# Changing a nanobody against a cupin barrel protein

The target was the Cupin 2 conserved barrel domain-containing protein from Actinomycetes.

Target sequence: MDKKSLTAAARQQLKLAASATSGRSSQTLYGGHTHSLRQTLIALTAGQSLAEHETHGEATLQVLTGTLILICGTNEWKGSPGDLLVIPSARHSVKAIDDAVFLLTVAK

Starting nanobody, numbered sequentially along its chain: QLQLVESGGGLVQAGGSLRLSCTASGSADIMGWFRQGPGKEREFVAVIIVKDGKRYYVDSVKGRFTISRDNAKNTLYLQMNSLKSEDTAVYYCAAFQNSKRSKKYWGKGTRVTVSS

Structure prediction before any mutation:
Amino acid sequence: MDKKSLTAAARQQLKLAASATSGRSSQTLYGGHTHSLRQTLIALTAGQSLAEHETHGEATLQVLTGTLILICGTNEWKGSPGDLLVIPSARHSVKAIDDAVFLLTVAK
Amino acid sequence: QLQLVESGGGLVQAGGSLRLSCTASGSADIMGWFRQGPGKEREFVAVIIVKDGKRYYVDSVKGRFTISRDNAKNTLYLQMNSLKSEDTAVYYCAAFQNSKRSKKYWGKGTRVTVSS
């Protein structure tokens, strides 16, 4: 049986991000080469971004703490704690406007 | 070592206006305003991304509040129009630096009280 506290993991990921030169940290909580599902916990300190990329499957972003903006072309969606954002298949990026932690889920 | 000094808070009647100012002793990547109402957690109000000038607002203040920055004076402003009692809070200036190591700086806050 595998159980993880997202609350505790989010606090730890923010500490790691704050200590990192990049202001970012991540931890894959579920997944790997033998799994269709991948869940990655990502922390961004305020002002940091994830670079633009494409997802080759269905993806969602669950905001756990802080506030972030999901950007796709000229469209923007603000995410606050408790929000679930459905990620478009087009190229997208994420920008933290406050220290933020989110759970990225991708189905390959 | 970034210092932030807020001013401009006060008592105002609902429907009125106030302008908050925040003078910064240095530069940051994001500057903004957060607020904490009685018995509540601090919440995001408005930010400017210094590099590209993009502005973001919490939904409850869109169309009423305007954030701006004077680069020459290194001063951040929040123009608050059409104030409501729910805007009553201590307003904090914040600055976030990410150029080498992520750092967050907060002012001491300025109180805004909106009376009905």

All structures and binding outcomes came from a computational model assessing predicted interfaces, and none was measured.

## Mutant 1: isoleucine 30 to leucine, isoleucine 49 to phenylalanine, asparagine 98 to leucine

These changes, one in each of the binder's variable loops (CDRs), gave a predicted gain, and the mutant became the running best. In CDR1, position 30 moved from the target's Gly47 to Ala46. In CDR2, Ile49 had rested against target Lys95, whereas Phe49 also covered Gly47 and Ile97. In CDR3, Leu98 settled onto target Gly47 and Gln48, which asparagine had only grazed. The binder's Asp52 also gained a salt bridge to target Lys95. Burying more nonpolar surface may have helped, although no single change could be credited.

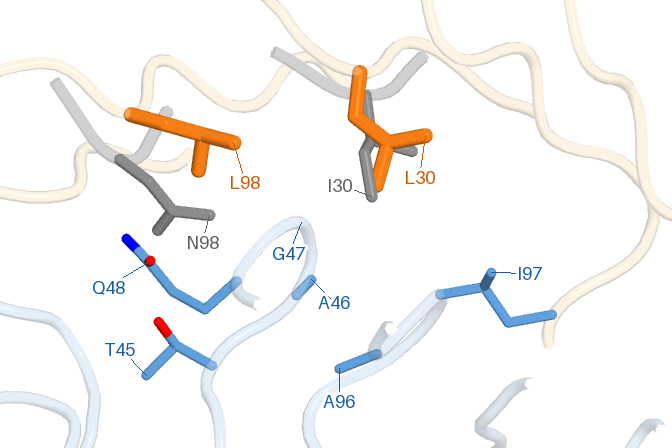
Asparagine 98 to leucine and isoleucine 30 to leucine near target Ala46, Gly47 and Gln48, with old side chains gray, new ones orange and target residues blue. Dashes in these pictures mark polar contacts in a single prediction; only those that persist from model to model count as bonds in the text.

## Mutant 2: valine 47 to isoleucine, leucine 98 to isoleucine

The double isoleucine mutant was a poorer predicted binder and was dropped. Binder position 47, just before CDR2, still lay against target Ile97, and position 98 still met target Gly47 and Gln48. The binder's Ser102 even gained packing against target Thr45, so the contacts did not explain the loss.

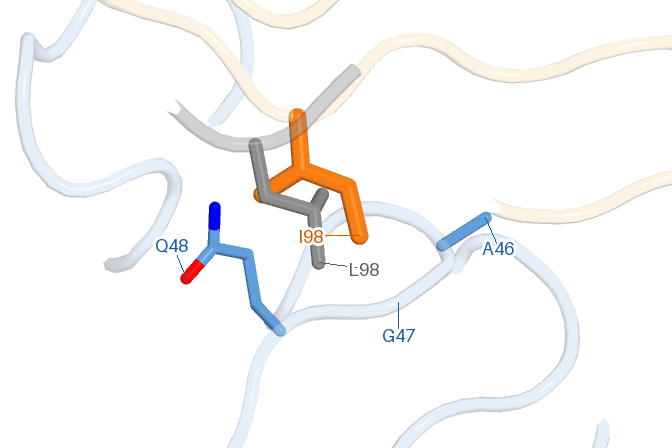
Leucine 98 to isoleucine beside target Ala46, Gly47 and Gln48.

## Mutant 3: valine 47 to glutamate, phenylalanine 49 to serine, arginine 101 to tyrosine

This combination brought a large predicted loss, and the mutant could not be placed reliably on the target. In the running best, Val47 and Phe49 both touched target Ile97, while Arg101 in CDR3 only brushed the target. A carboxylate and a small hydroxyl group were probably poor replacements around that hydrophobic isoleucine.

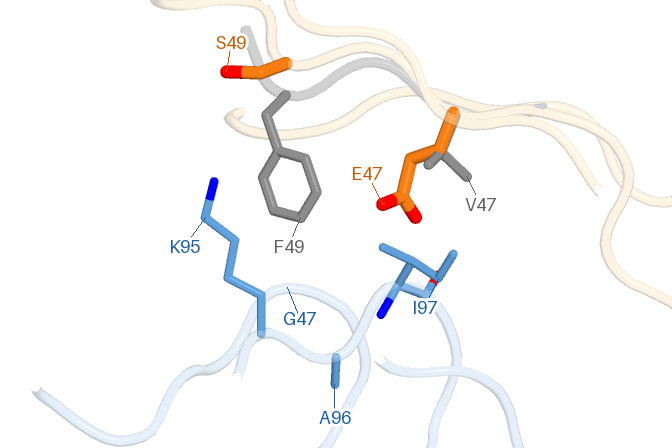
Phenylalanine 49 to serine and valine 47 to glutamate, overlaid on the earlier pose near target Lys95 and Ile97.

## Mutant 4: lysine 51 to serine, serine 102 to proline

Predicted binding was essentially unchanged, and neither change was kept. Binder position 51, in CDR2, had no lasting target contact as either residue. In CDR3, Ser102 had skimmed target Gly23, Thr45 and Gln48, whereas proline sat more firmly against Gly23. That closer contact brought no net benefit in this pairing.

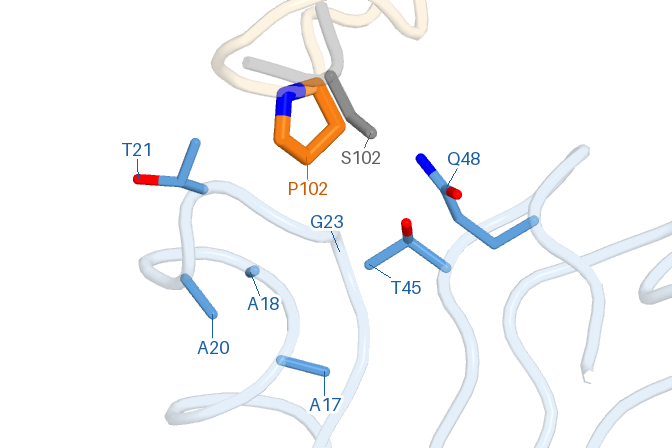
Serine 102 to proline near target Gly23, Thr45 and Gln48.

## Mutant 5: aspartate 52 to glutamate, lysine 104 to phenylalanine

With this pair the modelled interaction got much weaker, and no trustworthy arrangement emerged. The binder's Asp52 had formed a salt bridge with target Lys95, and its Lys104, late in CDR3, another with target Asp99. Glutamate keeps the charge but lengthens the reach, while phenylalanine cannot form an ion pair at all. Either could have upset the charge matching.

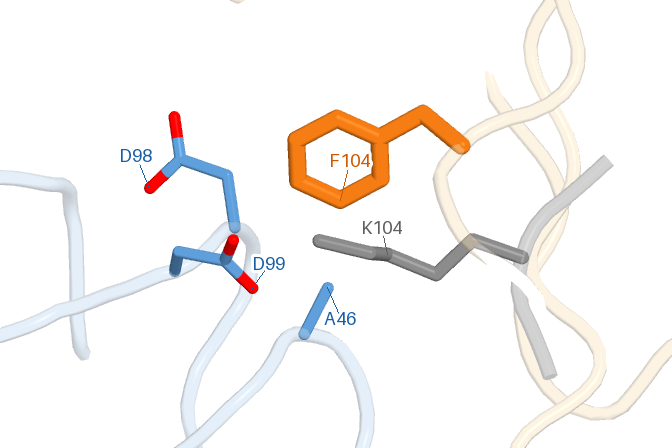
Lysine 104 to phenylalanine beside target Ala46, Asp98 and Asp99.

## Mutant 6: valine 47 to methionine, lysine 54 to histidine

The calculation strongly disfavored these changes and left the binding geometry uncertain. Previously, the binder's Val47 had met target Ile97, and Lys54 in CDR2 had paired with Glu76 on a target strand. Histidine is shorter than lysine and mostly neutral, so it probably could not sustain that salt bridge. The longer methionine may also have crowded Ile97.

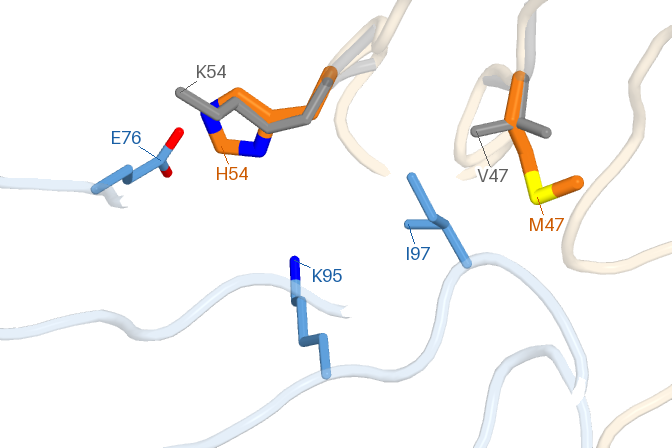
Lysine 54 to histidine and valine 47 to methionine, placed on the earlier pose near target Glu76 and Ile97.

## Mutant 7: phenylalanine 49 to tyrosine, leucine 98 to valine, arginine 101 to lysine

These changes made no clear difference to predicted binding, so mutant 1 remained the running best. The binder's Tyr49 held on to target Lys95 and Ile97 but lost Gly47. Val98 retained leucine's contacts with target Gly47 and Gln48 and added a backbone hydrogen bond to the latter. Lys101 leaned on target Thr21, which arginine had only grazed. Each change may have been tolerated, or their effects may have cancelled.

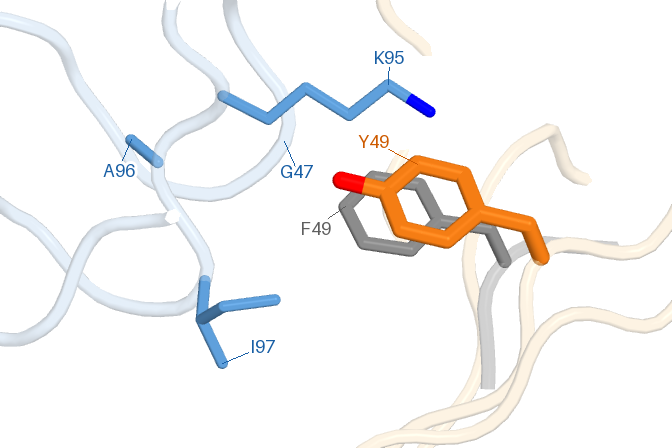
Phenylalanine 49 to tyrosine beside target Gly47, Lys95 and Ile97.

## Mutant 8: valine 47 to tyrosine, tyrosine 56 to phenylalanine, arginine 101 to lysine

Together these were predicted to impair binding severely, with no dependable model of the complex. The binder's Tyr56, just after CDR2, had lain across target Ile69, Glu76 and Ile97 and hydrogen-bonded to Glu76. Phenylalanine lacks the hydroxyl for that bond, and a ring at position 47 may not have fitted against Ile97. Lys101 seemed a less likely cause, having appeared in the neutral mutant 7.

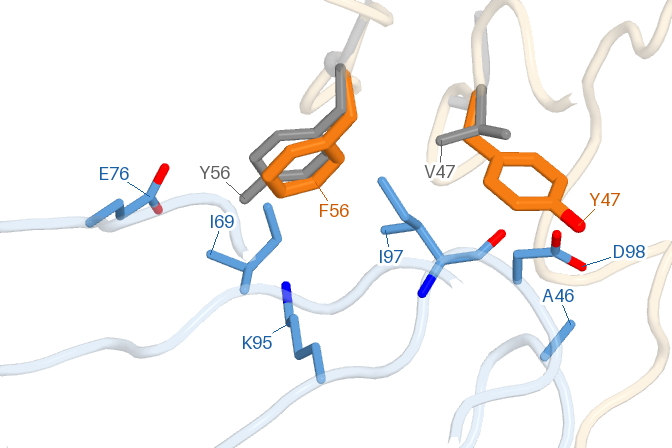
Tyrosine 56 to phenylalanine and valine 47 to tyrosine, overlaid on the earlier pose near target Ile69, Glu76 and Ile97.

## Mutant 9: phenylalanine 49 to arginine, leucine 98 to tyrosine

The result was a far poorer predicted binder whose placement was unresolved. The binder's Phe49 had covered target Gly47, Lys95 and Ile97, so arginine would have brought positive charge close to a lysine. Tyrosine may also have been too bulky where Leu98 had met the target strand at Gly47 and Gln48.

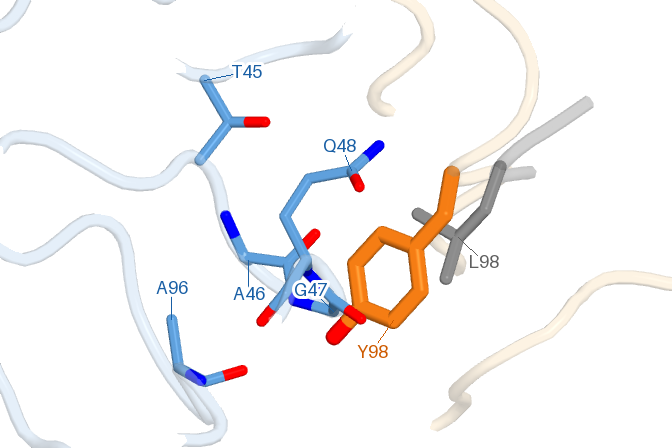
Leucine 98 to tyrosine, placed on the earlier pose beside target Gly47 and Gln48.

## Mutant 10: phenylalanine 96 to alanine, arginine 101 to glycine

Trimming these CDR3 side chains was predicted to improve binding, and both changes joined the running best. The binder's Phe96 had pressed against target Ala46, which alanine scarcely reached. Gly101, like arginine, made only glancing contact around target Ala18 and Thr21. The new interactions appeared nearby: binder Ser102 packed against target Thr45, and binder Lys104 gained a salt bridge to target Asp98. Removing bulk may have let the loop settle more comfortably.

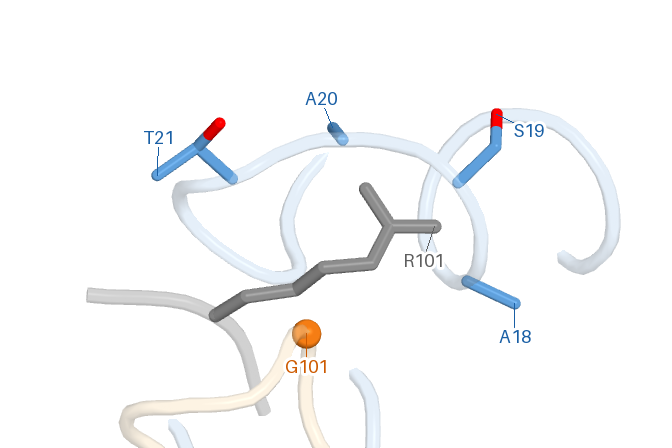
Arginine 101 to glycine beside target Ala18, Ser19, Ala20 and Thr21.

## Mutant 11: leucine 98 to asparagine, serine 102 to proline

The modelled interaction got stronger, making this mutant the running best. The binder's Ser102 had by then been hydrogen-bonding to target Thr45 and Gln48. Proline gave up those bonds and nestled against target Ala18, Gly23 and Thr45. The restored Asn98 touched the target more lightly than leucine had, and binder Lys104 lost its bridge to target Asp98.

Proline's rigid, nonpolar ring plausibly suited these small target residues. However, it had brought no gain in mutant 4, so any benefit probably depended on the accompanying changes.

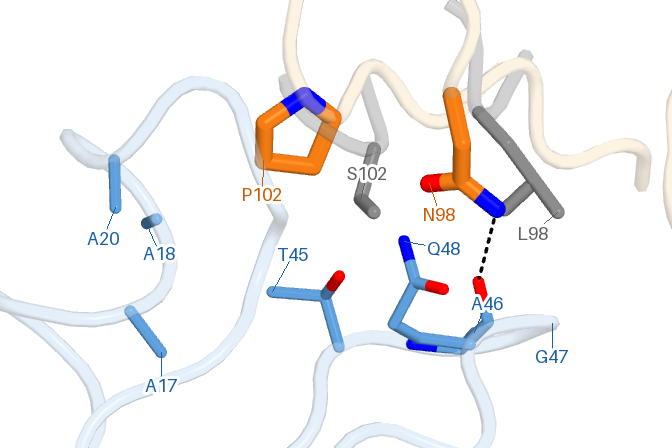
Serine 102 to proline and leucine 98 to asparagine near target Ala18, Thr45, Gly47 and Gln48.

## Mutant 12: tyrosine 56 to tryptophan, asparagine 98 to aspartate

A large predicted loss followed. The binder's Trp56 kept tyrosine's packing partners and reached target Lys78, but lost the hydrogen bond to target Glu76. Binder position 98 stayed only loosely engaged. Elsewhere, the binder's Phe49, Asp52 and Ala96 lost their hold on target Gly47, Lys95 and Ala46, respectively. New packing by Lys54 on target Glu76 and a Gly101 backbone hydrogen bond to target Gln48 did not compensate. Such scattered effects suggested that the interface had shifted.

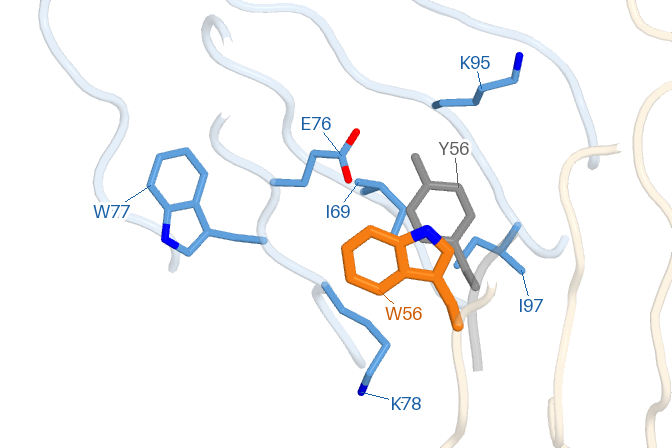
Tyrosine 56 to tryptophan among target Ile69, Glu76, Lys78 and Ile97.

## Mutant 13: phenylalanine 49 to leucine, alanine 96 to leucine

The two leucines were heavily disfavored by the calculation, which found no convincing way to seat the binder. Leucine may have been unable to span target Gly47, Lys95 and Ile97 as the flat Phe49 ring had. Binder position 96 also regained bulk where alanine had come to fit against target Ala46.

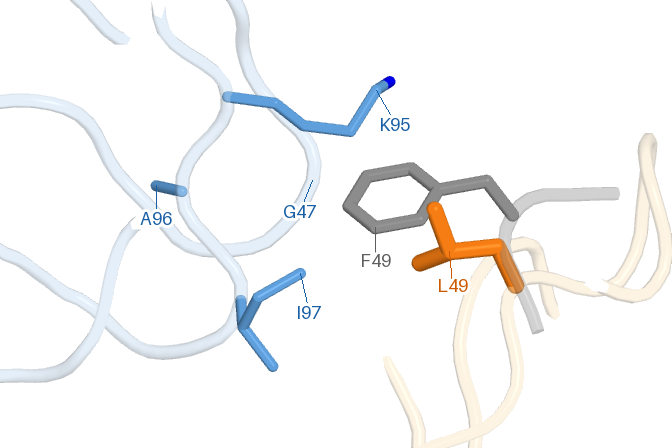
Phenylalanine 49 to leucine near target Gly47, Lys95 and Ile97.

## Mutant 14: glycine 101 to tyrosine, proline 102 to asparagine

These neighboring changes were predicted to impair binding. The binder's Tyr101 found no steady partner, whereas glycine had brushed target Ala20 and Thr21. Asn102 stayed against target Thr45 and hydrogen-bonded to Gln48 and the backbone of Ala20 and Thr21, but lost proline's packing on Ala18 and Gly23. Binder Asn98 added a hydrogen bond to the target's Gly47 backbone, and Lys104 again paired with target Asp98. Polar groups must shed water to form such bonds, which may explain why they did not pay off.

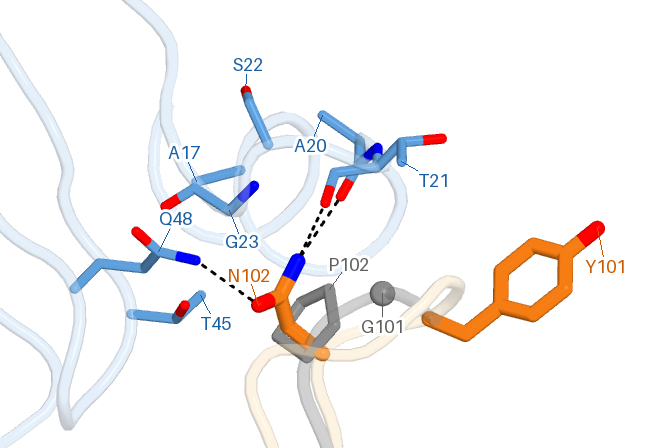
Proline 102 to asparagine and glycine 101 to tyrosine near target Ala20, Thr21, Thr45 and Gln48.

## Mutant 15: phenylalanine 49 to glycine, tyrosine 56 to glutamate

Removing both rings made the modelled interaction far weaker and left no reliable complex. The binder's Phe49 and Tyr56 had both rested on target Ile97. Glycine offers no side chain to cover it, and glutamate would probably have repelled target Glu76, to which tyrosine had hydrogen-bonded.

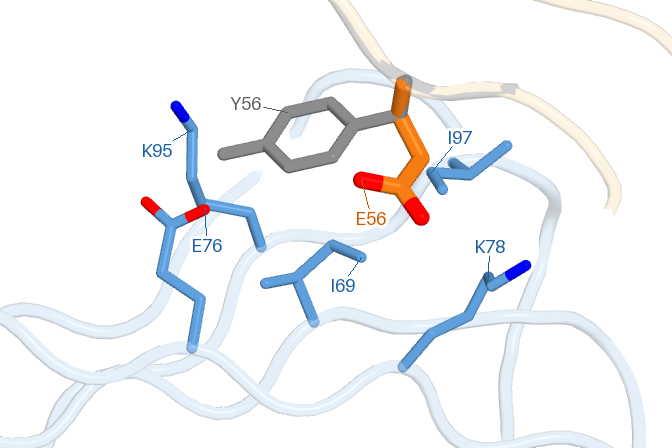
Tyrosine 56 to glutamate, overlaid on the earlier pose near target Ile69, Glu76 and Ile97.

## Mutant 16: alanine 96 to glutamine, serine 99 to tyrosine

This CDR3 mutant was a much poorer predicted binder. The binder's Ala96 had fitted against target Ala46, but glutamine merely skimmed Ala46, Gly47 and Gln48. Binder position 99 made no stable contact before or after. The binder's Leu30, Asp52 and Lys104 lost interactions with target Ile97, Lys95 and Asp99, respectively, suggesting that the added bulk had disturbed the wider fit.

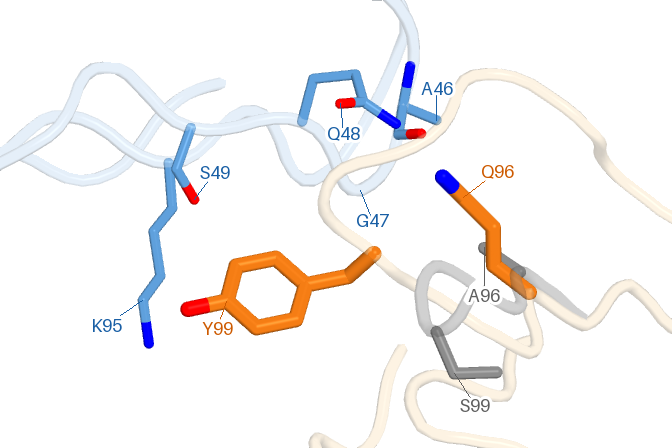
Alanine 96 to glutamine and serine 99 to tyrosine near target Ala46, Gly47 and Gln48, with the old binder overlaid on the new pose.

## Mutant 17: lysine 54 to arginine, tyrosine 56 to arginine, asparagine 98 to tyrosine

The predicted loss was large, and the new contacts could not be determined. The binder's Lys54 and Tyr56 had both engaged target Glu76. Arginines could complement that charge, but probably could not reproduce tyrosine's packing on target Ile69 and Ile97. Tyr98, replacing a lightly engaged asparagine, may have crowded the interface, as suspected in mutant 9.

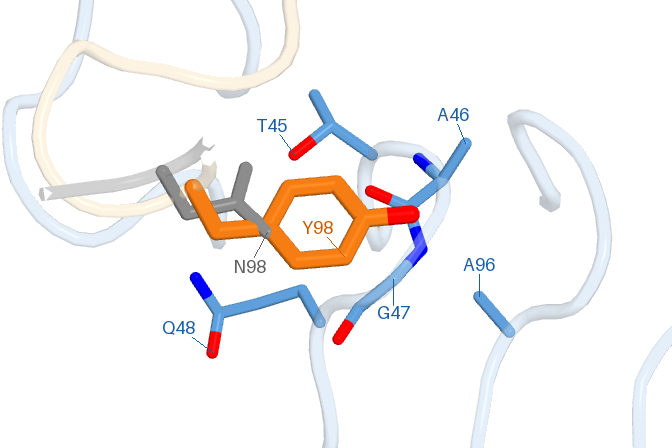
Asparagine 98 to tyrosine, placed on the earlier pose near target Thr45, Ala46, Gly47 and Gln48.

## Mutant 18: aspartate 52 to threonine, alanine 96 to methionine

The calculation disfavored this pair. The binder's neutral Thr52 only grazed target Lys95, where aspartate had made a salt bridge. Met96 preserved contact with target Ala46, but binder Lys104 stopped packing against target Asp99. The missing charge pair was a plausible cause, though methionine's share could not be separated.

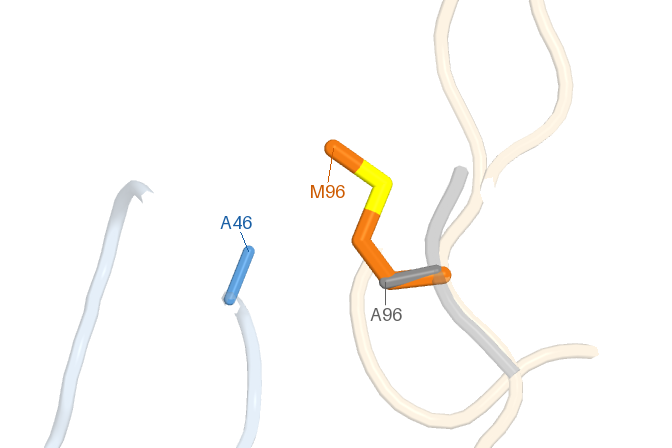
Alanine 96 to methionine beside target Ala46.

## Mutant 19: valine 47 to isoleucine, tyrosine 56 to arginine

These changes were predicted to impair binding greatly, and the binder's position became uncertain. Its Val47 and Tyr56 had both contacted target Ile97. As in mutant 17, a flexible, charged arginine probably served poorly in place of the ring. Ile47 had also featured in a predicted loss, in mutant 2, and may have contributed.

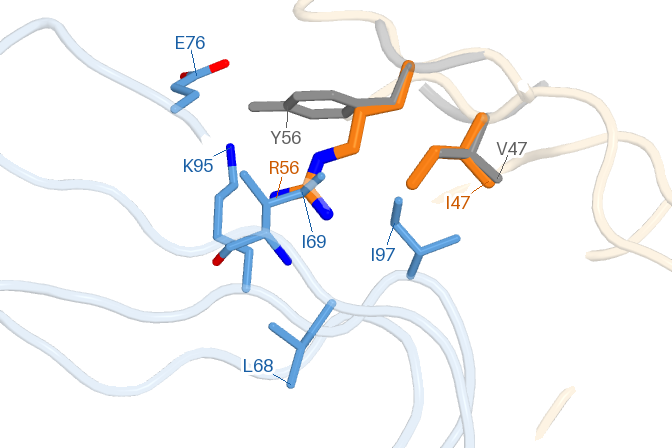
Tyrosine 56 to arginine and valine 47 to isoleucine, overlaid on the earlier pose near target Ile69, Glu76 and Ile97.

## The best design

Mutant 11 was the overall best, a far better predicted binder than the start, with a moderately confident interface. It carried isoleucine 30 to leucine, isoleucine 49 to phenylalanine, phenylalanine 96 to alanine, arginine 101 to glycine and serine 102 to proline. Position 98 had returned to asparagine.

Final sequence: QLQLVESGGGLVQAGGSLRLSCTASGSADLMGWFRQGPGKEREFVAVIFVKDGKRYYVDSVKGRFTISRDNAKNTLYLQMNSLKSEDTAVYYCAAAQNSKGPKKYWGKGTRVTVSS

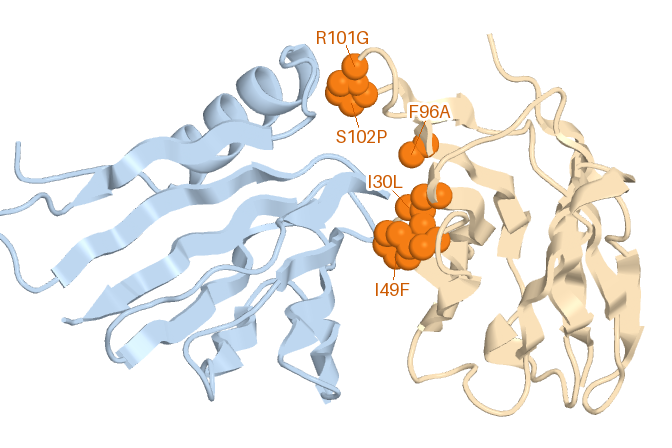
The final complex, with the target pale blue, the binder pale orange and side chains that differ from the start as orange spheres.

## What this target wanted from a binder

Because changes always came in groups, preferences at single positions remained inferences. The predictions favored hydrophobic cover for target Ile97, supplied by the binder's Leu30, Phe44, Val47, Phe49 and Tyr56. Position 49 did best with an aromatic ring, and tyrosine appeared tolerable there. Tyr56 combined packing with a hydrogen bond to target Glu76, and every mutant replacing it or Val47 was disfavored.

Around that patch, the favored designs kept complementary charges: binder Asp52 with target Lys95, Lys54 with target Glu76, and Lys104 with target Asp99. Binder Asp59 paired with target Lys78 but, like Phe44, was never varied.

In CDR3, the predictions favored the compact combination of Ala96, Asn98, Gly101 and Pro102. They disfavored mutants that put charge into the hydrophobic patch, disturbed the salt bridges at binder positions 52, 54 or 104, enlarged Ala96, or added tyrosine to this loop, even when extra hydrogen bonds formed.